The target is an Activator of Hsp90 ATPase 1 family protein from Mycobacteriales, possibly a single domain of it.

Target sequence: MFEIERDRTAVELDMFMAASPETVWRALTEPDLMERWCARPVGLRAQVGSTFILEIPSDPPGEVSCEVVTADPARRFTHSYTDLRAARPMRWMVDFTLVPEGTGTRVLLVFSGFDIDDRQQAFARNAVERGWSRTLFPRLGAVVADLAG

Starting antibody Fv, with VH and VL each numbered sequentially: VH: DVQLQESGPSLVKPSQTLSLTCSVTGDSITRGAWSWIRKFPGNRLEYMGYVDGEGFTYYNPSLKSRISITRDTSKNQYYLDLNSVTTEDTATYYCANDKGEYWGQGTLVTVSA VL: DIVLTQSPATLSVTPGNSVSLSCRASQSVRDYLHWYQQKSHESPRLLIKAANERLSGIPSRFSGSGSGTDFTLSINSVETEDFGMYFCQQTYDEPVTFGGGTKLEIK

Folding the sequences together gives this model.
């Protein structure tokens, strides 16, 4: 894992995965696979302009609306991230970039758009960083590894 | 030259609402976020919450059912209301900008029958 | 809640000597740890933000260090105006919390 640059308005993480970019793409975009590392998506399609809903298992449960912004197969998947339960309307962006590296893929995640002058968004930025680094990214890696063989 | 000053009653009876005013000079409360903090006997500090320049609020979950922070931008003042107080709410109350750079002088509020 | 434990509770020092004050967090707060001074009958005064960033106007004898769970406020050559309470605060995760304080007093 690279040393994270300090940008309080975004979370930037990366992970090497011993699998092709096409295999990583499947794990990011197929509903049955996403359910294994993140949450059950409703309506997920990897097409620009498509929307889907994520139901986040938290207390209280989260409900997130997402719109696909970039869907470049095996290269880049970008979508919006709007917490439907937040008192203040806010829209974050999730950006996966897939970079071939040796016989595998370096997966770059940028989760951005946090307004850190809003205390709740500053807390959310930190919670997103913890959740991805400790749990979601390792789980995505495990799903990708299982697919590769 | 930013200055904050708390005002309000120093004695409140149990079950009443504690109401305080913070008057701000040298900056507009429409910028940034403006908070309330209290210090209990025994030097325990508790962050209570804020109101920001757009009027959105954040409250410490331990107080969520009892606290309201509001503002009047024409007076450049913001307010604390704490409902249903008990003797455990006896503390020195401070207003401050949320970054902690500027604080009022504090006002002791005693809750007693 | 993230608990901040400050030690020692009281630190007696002769002016001119150097001291270190400890703040330990119950879980990582990265560098979202801030130091305040509060003298008798005064409001808290922010000294150090983000673990090691001294605010403008704060004497250079104050410095902060640490990250994650273990933090230190150092005062080189304590002066008579430095006596009072020192608090750490974390703003990493909800709710914002403060440590219990260290009283710096004259020996």
């Amino acid at each position: 894992m690279f040393e994270i640059e300090r940008d309080r308005t975004a979370v930037e993480l990366d992970m090497f995965m011993a699998a092709s970019p096409e295999t990583v793409w499947r794990a990011l975009t197929e509903p049955d696979l996403m359910e294994r590392w993140c949450a059950r998506p409703v309506g997920l399609r990897a097409q620009v302009g498509s929307t889907f809903i994520l139901e986040i298992p938290s207390d209280p449960p989260g409900e997130v609306s997402c719109e696909v912004v970039t869907a470049d197969p095996a290269r880049r998947f970008t979508h919006s991230y709007t917490d439907l339960r937040a008192a203040r309307p806010m829209r974050w962006m999730v950006d996966f970039t897939l970079v071939p590296e040796g016989t595998g893929t370096r997966v770059l995640l940028v989760f951005s758009g946090f307004d850190i002058d809003d205390r709740q968004q500053a807390f959310a930025r930190n919670a997103v960083e913890r959740g991805w680094s400790r749990t979601l990214f390792p789980r995505l890696g495990a799903v990708v590894a299982d697919l590769a063989g | 030259d930013v200055q904050l000053q708390e005002s309000g009653p120093s004695l409140v009876k149990p079950s009443q609402t504690l109401s305080l005013t913070c008057s701000v000079t040298g900056d507009s409360i429409t910028r940034g976020a403006w908070s309330w903090i209290r210090k209990f006997p025994g030097n325990r500090l508790e962050y209570m919450g804020y109101v920001d320049g757009e009027g959105f609020t954040y409250y410490n979950p331990s107080l969520k059912s009892r606290i309201s922070i509001t503002r009047d931008t024409s007076k450049n003042q913001y307010y604390l209301d704490l409902n249903s107080v008990t003797t455990e709410d006896t503390a020195t109350y401070y207003c401050a900008n949320d970054k902690g750079e500027y604080w009022g002088q504090g006002t002791l509020v005693t809750v007693s029958a | 809640d993230i608990v901040l434990t400050q030690s020692p509770a009281t630190l007696s020092v002769t002016p001119g000597n150097s001291v270190s004050l400890s703040c330990r967090a119950s879980q990582s707060v990265r560098d979202y740890l801030h130091w305040y001074q509060q003298k008798s009958h005064e409001s808290p005064r922010l000294l150090i933000k983000a673990a090691n960033e001294r605010l403008s106007g704060i004497p250079s004898r104050f410095s902060g260090s640490g990250s994650g769970t273990d933090f230190t406020l150092s005062i080189n050559s304590v002066e008579t105006e430095d006596f009072g309470m020192y608090f750490c605060q974390q703003t990493y995760d909800e709710p914002v919390t403060f440590g219990g304080g260290t009283k710096l007093e004259i020996k």

All structures and binding outcomes here are computed predictions, and none has been tested by experiment.

## Mutant 1: VL 30

Should serine in place of VL Arg30 go into affinity maturation?

Prediction: yes, it seems to boost binding. The arginine forms a salt bridge with target Glu129 but sits near the positive target Arg125. Serine hydrogen-bonds to target Arg6 instead, and relief from repulsion probably outweighs the lost bridge. This mutant becomes the reference.

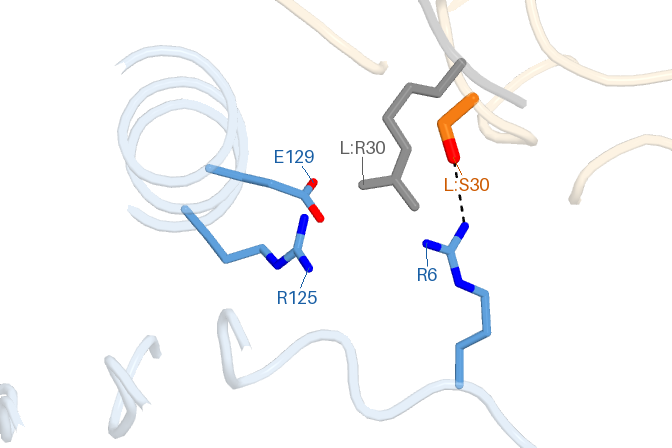
Serine in place of VL Arg30, with the old side chain gray, the new one orange, and target Arg6, Arg125 and Glu129 blue. Each close-up shows one of several predicted models, with close polar atoms joined by dashes; a bond that most other predictions lack is treated as absent in the text.

## Mutant 2: VL 92

Is leucine in place of VL Tyr92 bad news for binding?

Prediction: yes, modelled binding suffers badly. Tyrosine rests against target Asn126 and Arg130, and its backbone hydrogen-bonds to that asparagine. The leucine mutant cannot be placed reliably on the target, so the ring's value is only an inference. Tyrosine stays.

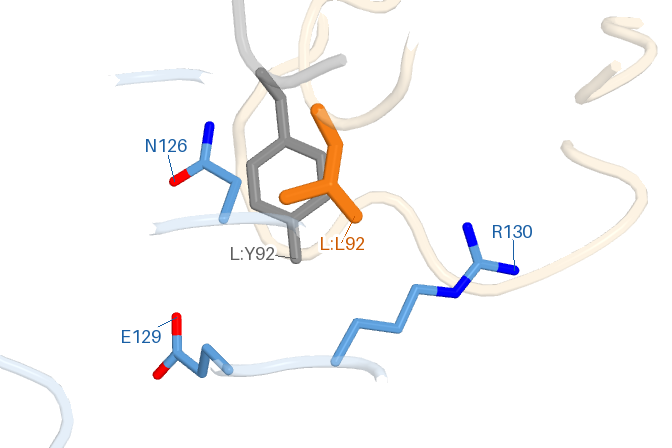
Leucine in place of VL Tyr92, with target Asn126, Glu129 and Arg130.

## Mutant 3: VH 56

Does serine in place of VH Phe56 gain or lose affinity?

Prediction: it loses a great deal. Phenylalanine lies against target Arg88, which serine hardly reaches. An aromatic face suits arginine's flat, charged end, and that pairing is probably what is missed. The reference stands.

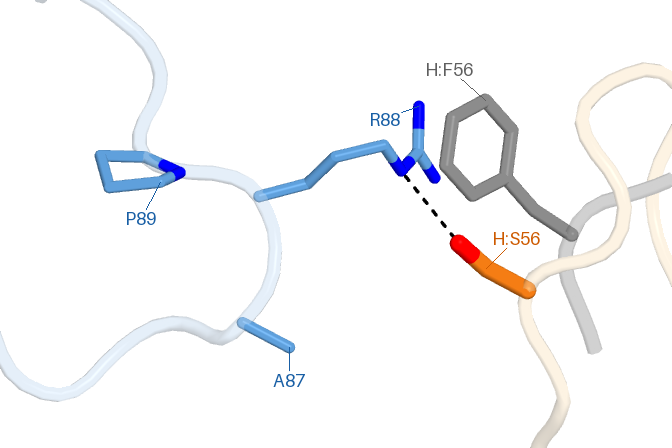
Serine in place of VH Phe56, with target Ala87, Arg88 and Pro89.

## Mutant 4: VH 52

Does glycine in place of VH Asp52 belong in the maturation round?

Prediction: no, it seems to undermine binding. Aspartate makes a salt bridge with target Arg88, while glycine holds no lasting contact. New interactions elsewhere, including a bridge from VH Lys99 to target Asp117, apparently fail to compensate. Aspartate stays.

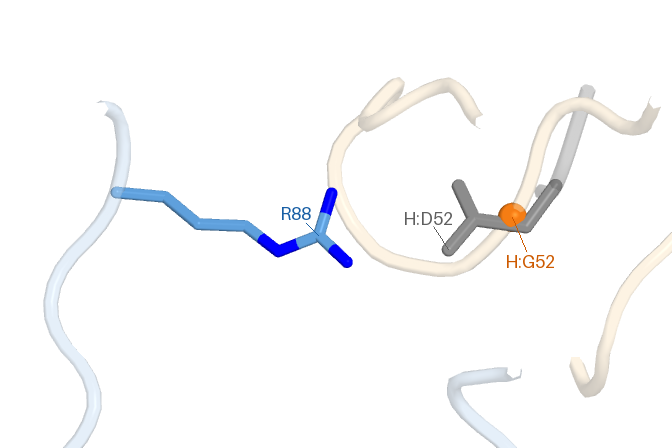
Glycine in place of VH Asp52, with target Arg88.

## Mutant 5: VL 91 and 93

Will binding suffer with aspartate in place of VL Thr91 and leucine in place of VL Asp93?

Prediction: no, computed binding rises. Threonine only grazes target Arg119 and Phe123, whereas aspartate forms a salt bridge with that arginine. Leucine trades a bridge to target Arg130 for close contact with target Asn126, Ala127 and Arg130. Either change could be responsible, and both enter the reference.

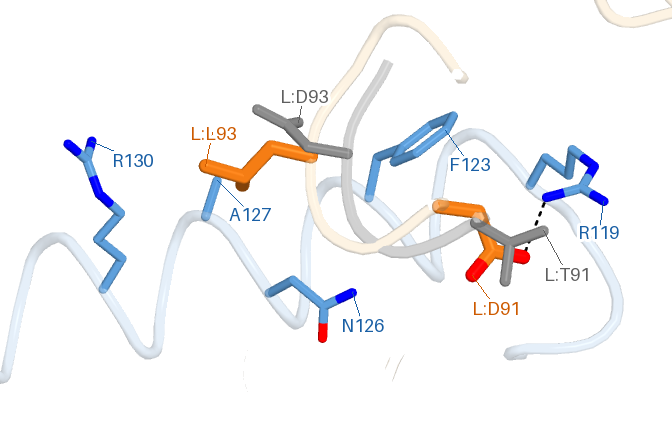
Aspartate in place of VL Thr91 and leucine in place of VL Asp93, with target Arg119, Phe123 and Arg130.

## Mutant 6: VH 52

Does affinity rise or fall with leucine in place of VH Asp52?

Prediction: it falls steeply. The bridge to target Arg88 goes, and leucine leans on target Gln120 instead. VH Tyr58 also loses contact with target Arg119 and Phe123, suggesting that a greasy side chain here unsettles its neighbours. The reference holds.

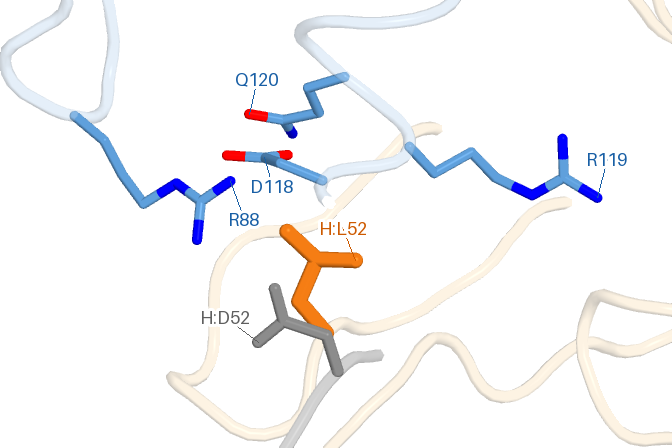
Leucine in place of VH Asp52, with target Arg88, Arg119 and Gln120 and the old binder laid onto the new pose.

## Mutant 7: VH 98 and VL 92

Should we advance asparagine in place of VH Asp98 with phenylalanine in place of VL Tyr92?

Prediction: no, binding looks much weaker. In the reference, the aspartate bridges to target Arg119 and the tyrosine hydrogen-bonds to target Glu129. The changes remove a charge and a hydroxyl, but no dependable complex emerges to show which matters more. Neither is kept.

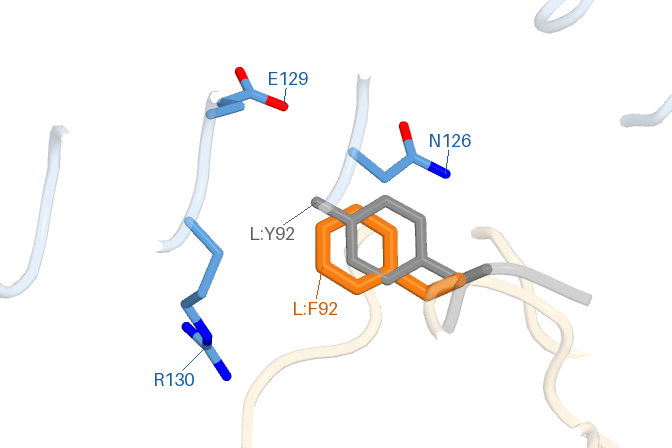
Phenylalanine in place of VL Tyr92, with target Asn126, Glu129 and Arg130.

## Mutant 8: VH 58 and VL 96

Does valine in place of VH Tyr58, with leucine in place of VL Val96, spell trouble?

Prediction: yes, modelled binding drops sharply. Tyrosine spans target Arg119, Gln120 and Phe123, while valine reaches only the glutamine. Leucine fits more closely against target Arg119 and Phe123 than the valine it replaces, so added contact does not guarantee a gain. Both changes are dropped.

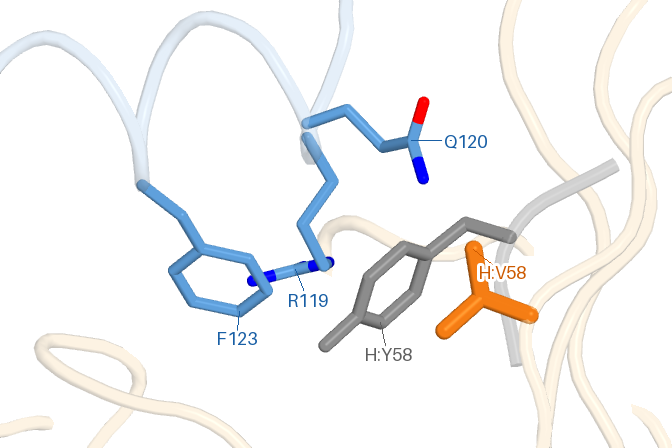
Valine in place of VH Tyr58, with target Arg119, Gln120 and Phe123.

## Mutant 9: VL 31 and 96

Which way does affinity move with asparagine in place of VL Asp31 and leucine in place of VL Val96?

Prediction: far down. Aspartate pairs with target Arg8, a salt bridge that neutral asparagine cannot make, and valine only brushes target Arg119 and Phe123. The mutant's position on the target is uncertain. Leucine at VL 96 appears in mutant 8 too, so the lost charge cannot be singled out. The reference stands.

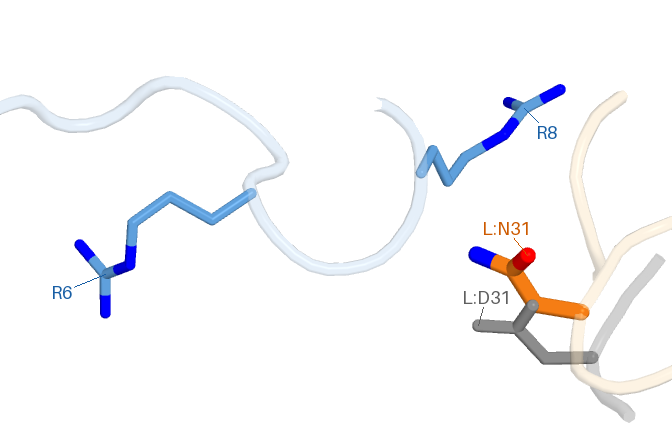
Asparagine in place of VL Asp31, with target Arg6 and Arg8.

## Mutant 10: VH 58 and VL 32

Are glycine in place of VH Tyr58 and arginine in place of VL Tyr32 worth advancing?

Prediction: no, they seem to weaken binding. Glycine gives up the ring's contacts with target Arg119, Gln120 and Phe123. VL Tyr32 nestles against and hydrogen-bonds to target Arg8 and Asn126, whereas arginine puts positive charge beside that same Arg8. Both changes plausibly cost something, and neither is kept.

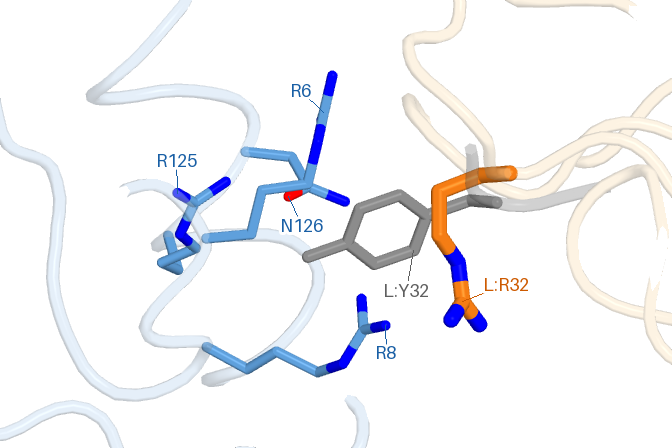
Arginine in place of VL Tyr32, with target Arg6, Arg8, Arg125 and Asn126.

## Mutant 11: VH 52 and VL 93

Is it bad news to put arginine in place of VH Asp52 and valine in place of VL Leu93?

Prediction: no, it is neutral news, with binding about the same. The bridge to target Arg88 is lost, but arginine forms one with target Asp115 and hydrogen-bonds to the backbone of target Asp117. Valine loosens leucine's contacts, only skimming target Phe123 and Arg130. VH 52 may accept either charge because partners for both lie nearby, though the changes could offset each other. The reference holds.

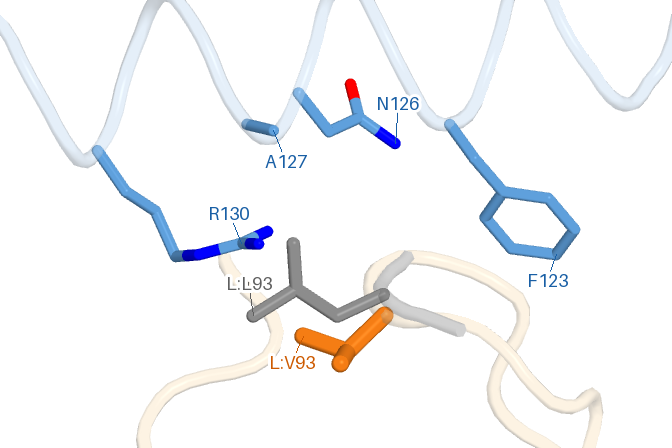
Valine in place of VL Leu93, with target Phe123, Asn126, Ala127 and Arg130.

## Mutant 12: VH 50 and VL 93

Is affinity gained or lost with alanine in place of VH Tyr50 and phenylalanine in place of VL Leu93?

Prediction: it is gained. Alanine surrenders tyrosine's contact and backbone hydrogen bond with target Arg119, while VH Ala33 and VH Asp52 now meet target Asp117. Phenylalanine narrows leucine's contacts to target Arg130. Extra room at VH 50 or a ring against arginine might help, but neither is tested alone. This pair joins the reference.

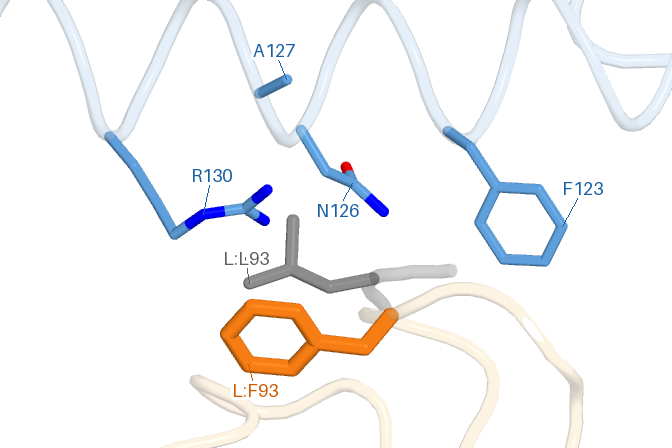
Phenylalanine in place of VL Leu93, with target Phe123, Asn126, Ala127 and Arg130.

## Mutant 13: VL 92

Should serine in place of VL Tyr92 go forward?

Prediction: no, it seems to reduce binding. Serine keeps the backbone hydrogen bond to target Asn126 and adds a hydrogen bond to target Arg130. It loses the ring's packing and the bond to target Glu129, which suggests, alongside the leucine mutant, that both shape and hydroxyl reach matter. Tyrosine stays.

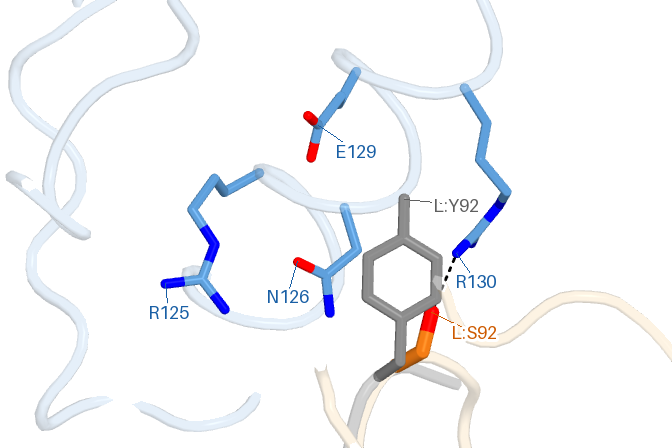
Serine in place of VL Tyr92, with target Asn126, Glu129 and Arg130.

## Mutant 14: VH 58 and VL 91

Does binding suffer with leucine in place of VH Tyr58 and threonine in place of VL Asp91?

Prediction: yes, severely. Leucine retains tyrosine's contact with target Arg119 and Phe123 but misses target Gln120. Threonine gives up the salt bridge to target Arg119 and makes only glancing contacts. The cost may be shared, and the reference is unchanged.

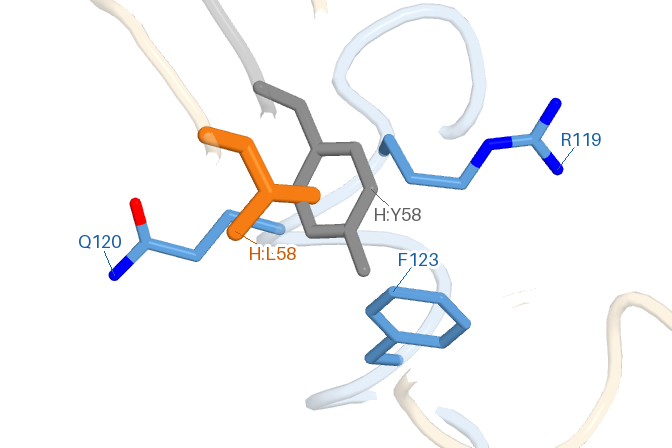
Leucine in place of VH Tyr58, with target Arg119, Gln120 and Phe123.

## Mutant 15: VL 94

Does leucine in place of VL Glu94 raise or lower affinity?

Prediction: it lowers it greatly. Glutamate lies against target Phe123, a seemingly natural partner for leucine, yet the mutant finds no trustworthy placement. The contacts do not explain this result. Glutamate stays.

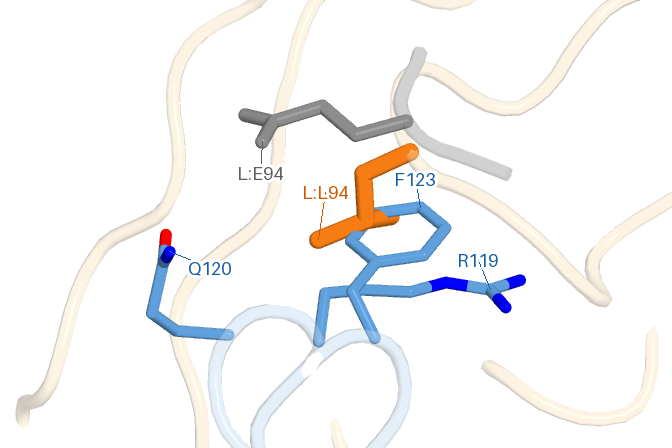
Leucine in place of VL Glu94, laid onto the earlier design's pose, with target Arg119, Gln120 and Phe123.

## Mutant 16: VH 58

Does valine in place of VH Tyr58, on its own, merit a place in the maturation round?

Prediction: no, it seems to weaken binding. Valine touches target Arg119 but leaves target Gln120 and Phe123, and VH Tyr47 loses its hydrogen bond to that arginine. Made alone, this change supports the inference that the broad ring matters. The reference stands.

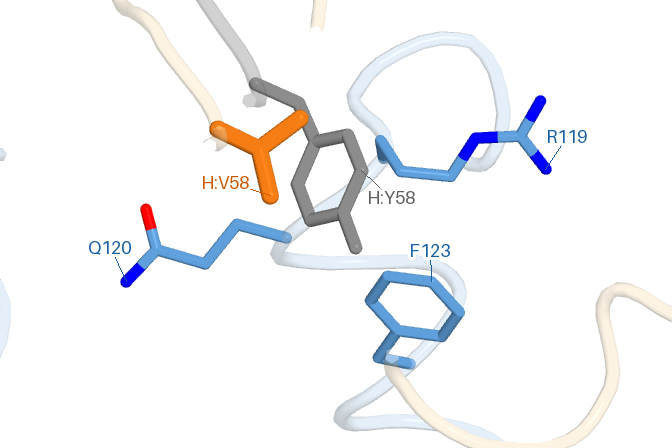
Valine in place of VH Tyr58, with target Arg119, Gln120 and Phe123.

## Mutant 17: VL 30 and 93

Are tryptophan in place of VL Ser30 and alanine in place of VL Phe93 bad news?

Prediction: yes, computed binding falls a long way. Serine by now only grazes target Arg6, and tryptophan finds no stable partner. Alanine abandons the ring's contact with target Arg130 and just brushes target Phe123. Lost packing is a plausible cause, but the tryptophan may contribute. Neither is kept.

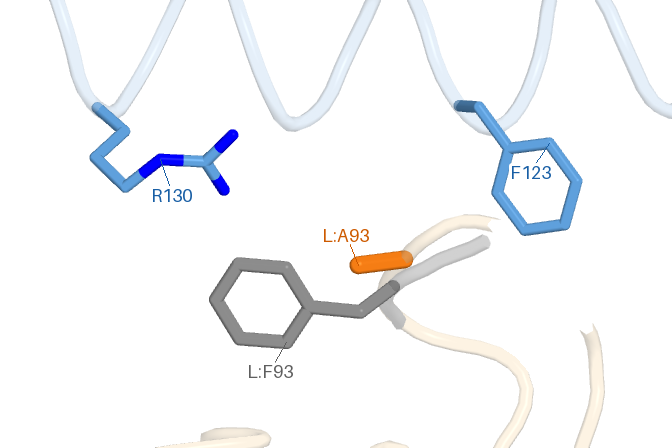
Alanine in place of VL Phe93, with target Phe123 and Arg130.

## The final design

Mutant 12 is the best overall, predicted to bind far better than the start through a confidently modelled interface. It carries VH Ala50 with VL Ser30, Asp91 and Phe93.

Final sequence: VH: DVQLQESGPSLVKPSQTLSLTCSVTGDSITRGAWSWIRKFPGNRLEYMGAVDGEGFTYYNPSLKSRISITRDTSKNQYYLDLNSVTTEDTATYYCANDKGEYWGQGTLVTVSA VL: DIVLTQSPATLSVTPGNSVSLSCRASQSVSDYLHWYQQKSHESPRLLIKAANERLSGIPSRFSGSGSGTDFTLSINSVETEDFGMYFCQQDYFEPVTFGGGTKLEIK

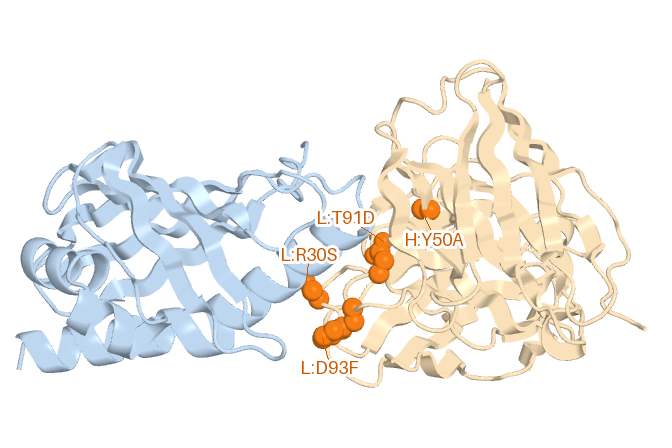
The whole final complex, with the target pale blue, the binder pale orange, and side chains that differ from the start as orange spheres.

What does this target want? The predictions favor acids and aromatic rings facing its arginines. Target Arg119 takes salt bridges from VH Asp98 and VL Asp91, while VH Tyr58 covers it along with target Gln120 and Phe123. Target Arg88 takes VH Phe56 and the acids VH Asp52 and Glu54. Target Arg130 takes VL Tyr92 and Phe93, and target Arg6 and Arg8 pair with VL Asp31.

Single changes give the clearest support for tyrosine at VH 58 and VL 92, phenylalanine at VH 56, glutamate at VL 94 and serine over arginine at VL 30. The favored residues at VH 50, VH 98, VL 31, VL 91 and VL 93 rest on paired changes. The predictions argue against shrinking the rings at VH 56, VH 58 and VL 92, putting glycine or leucine at VH 52, or bringing positive charge near target Arg125 and, less certainly, Arg8.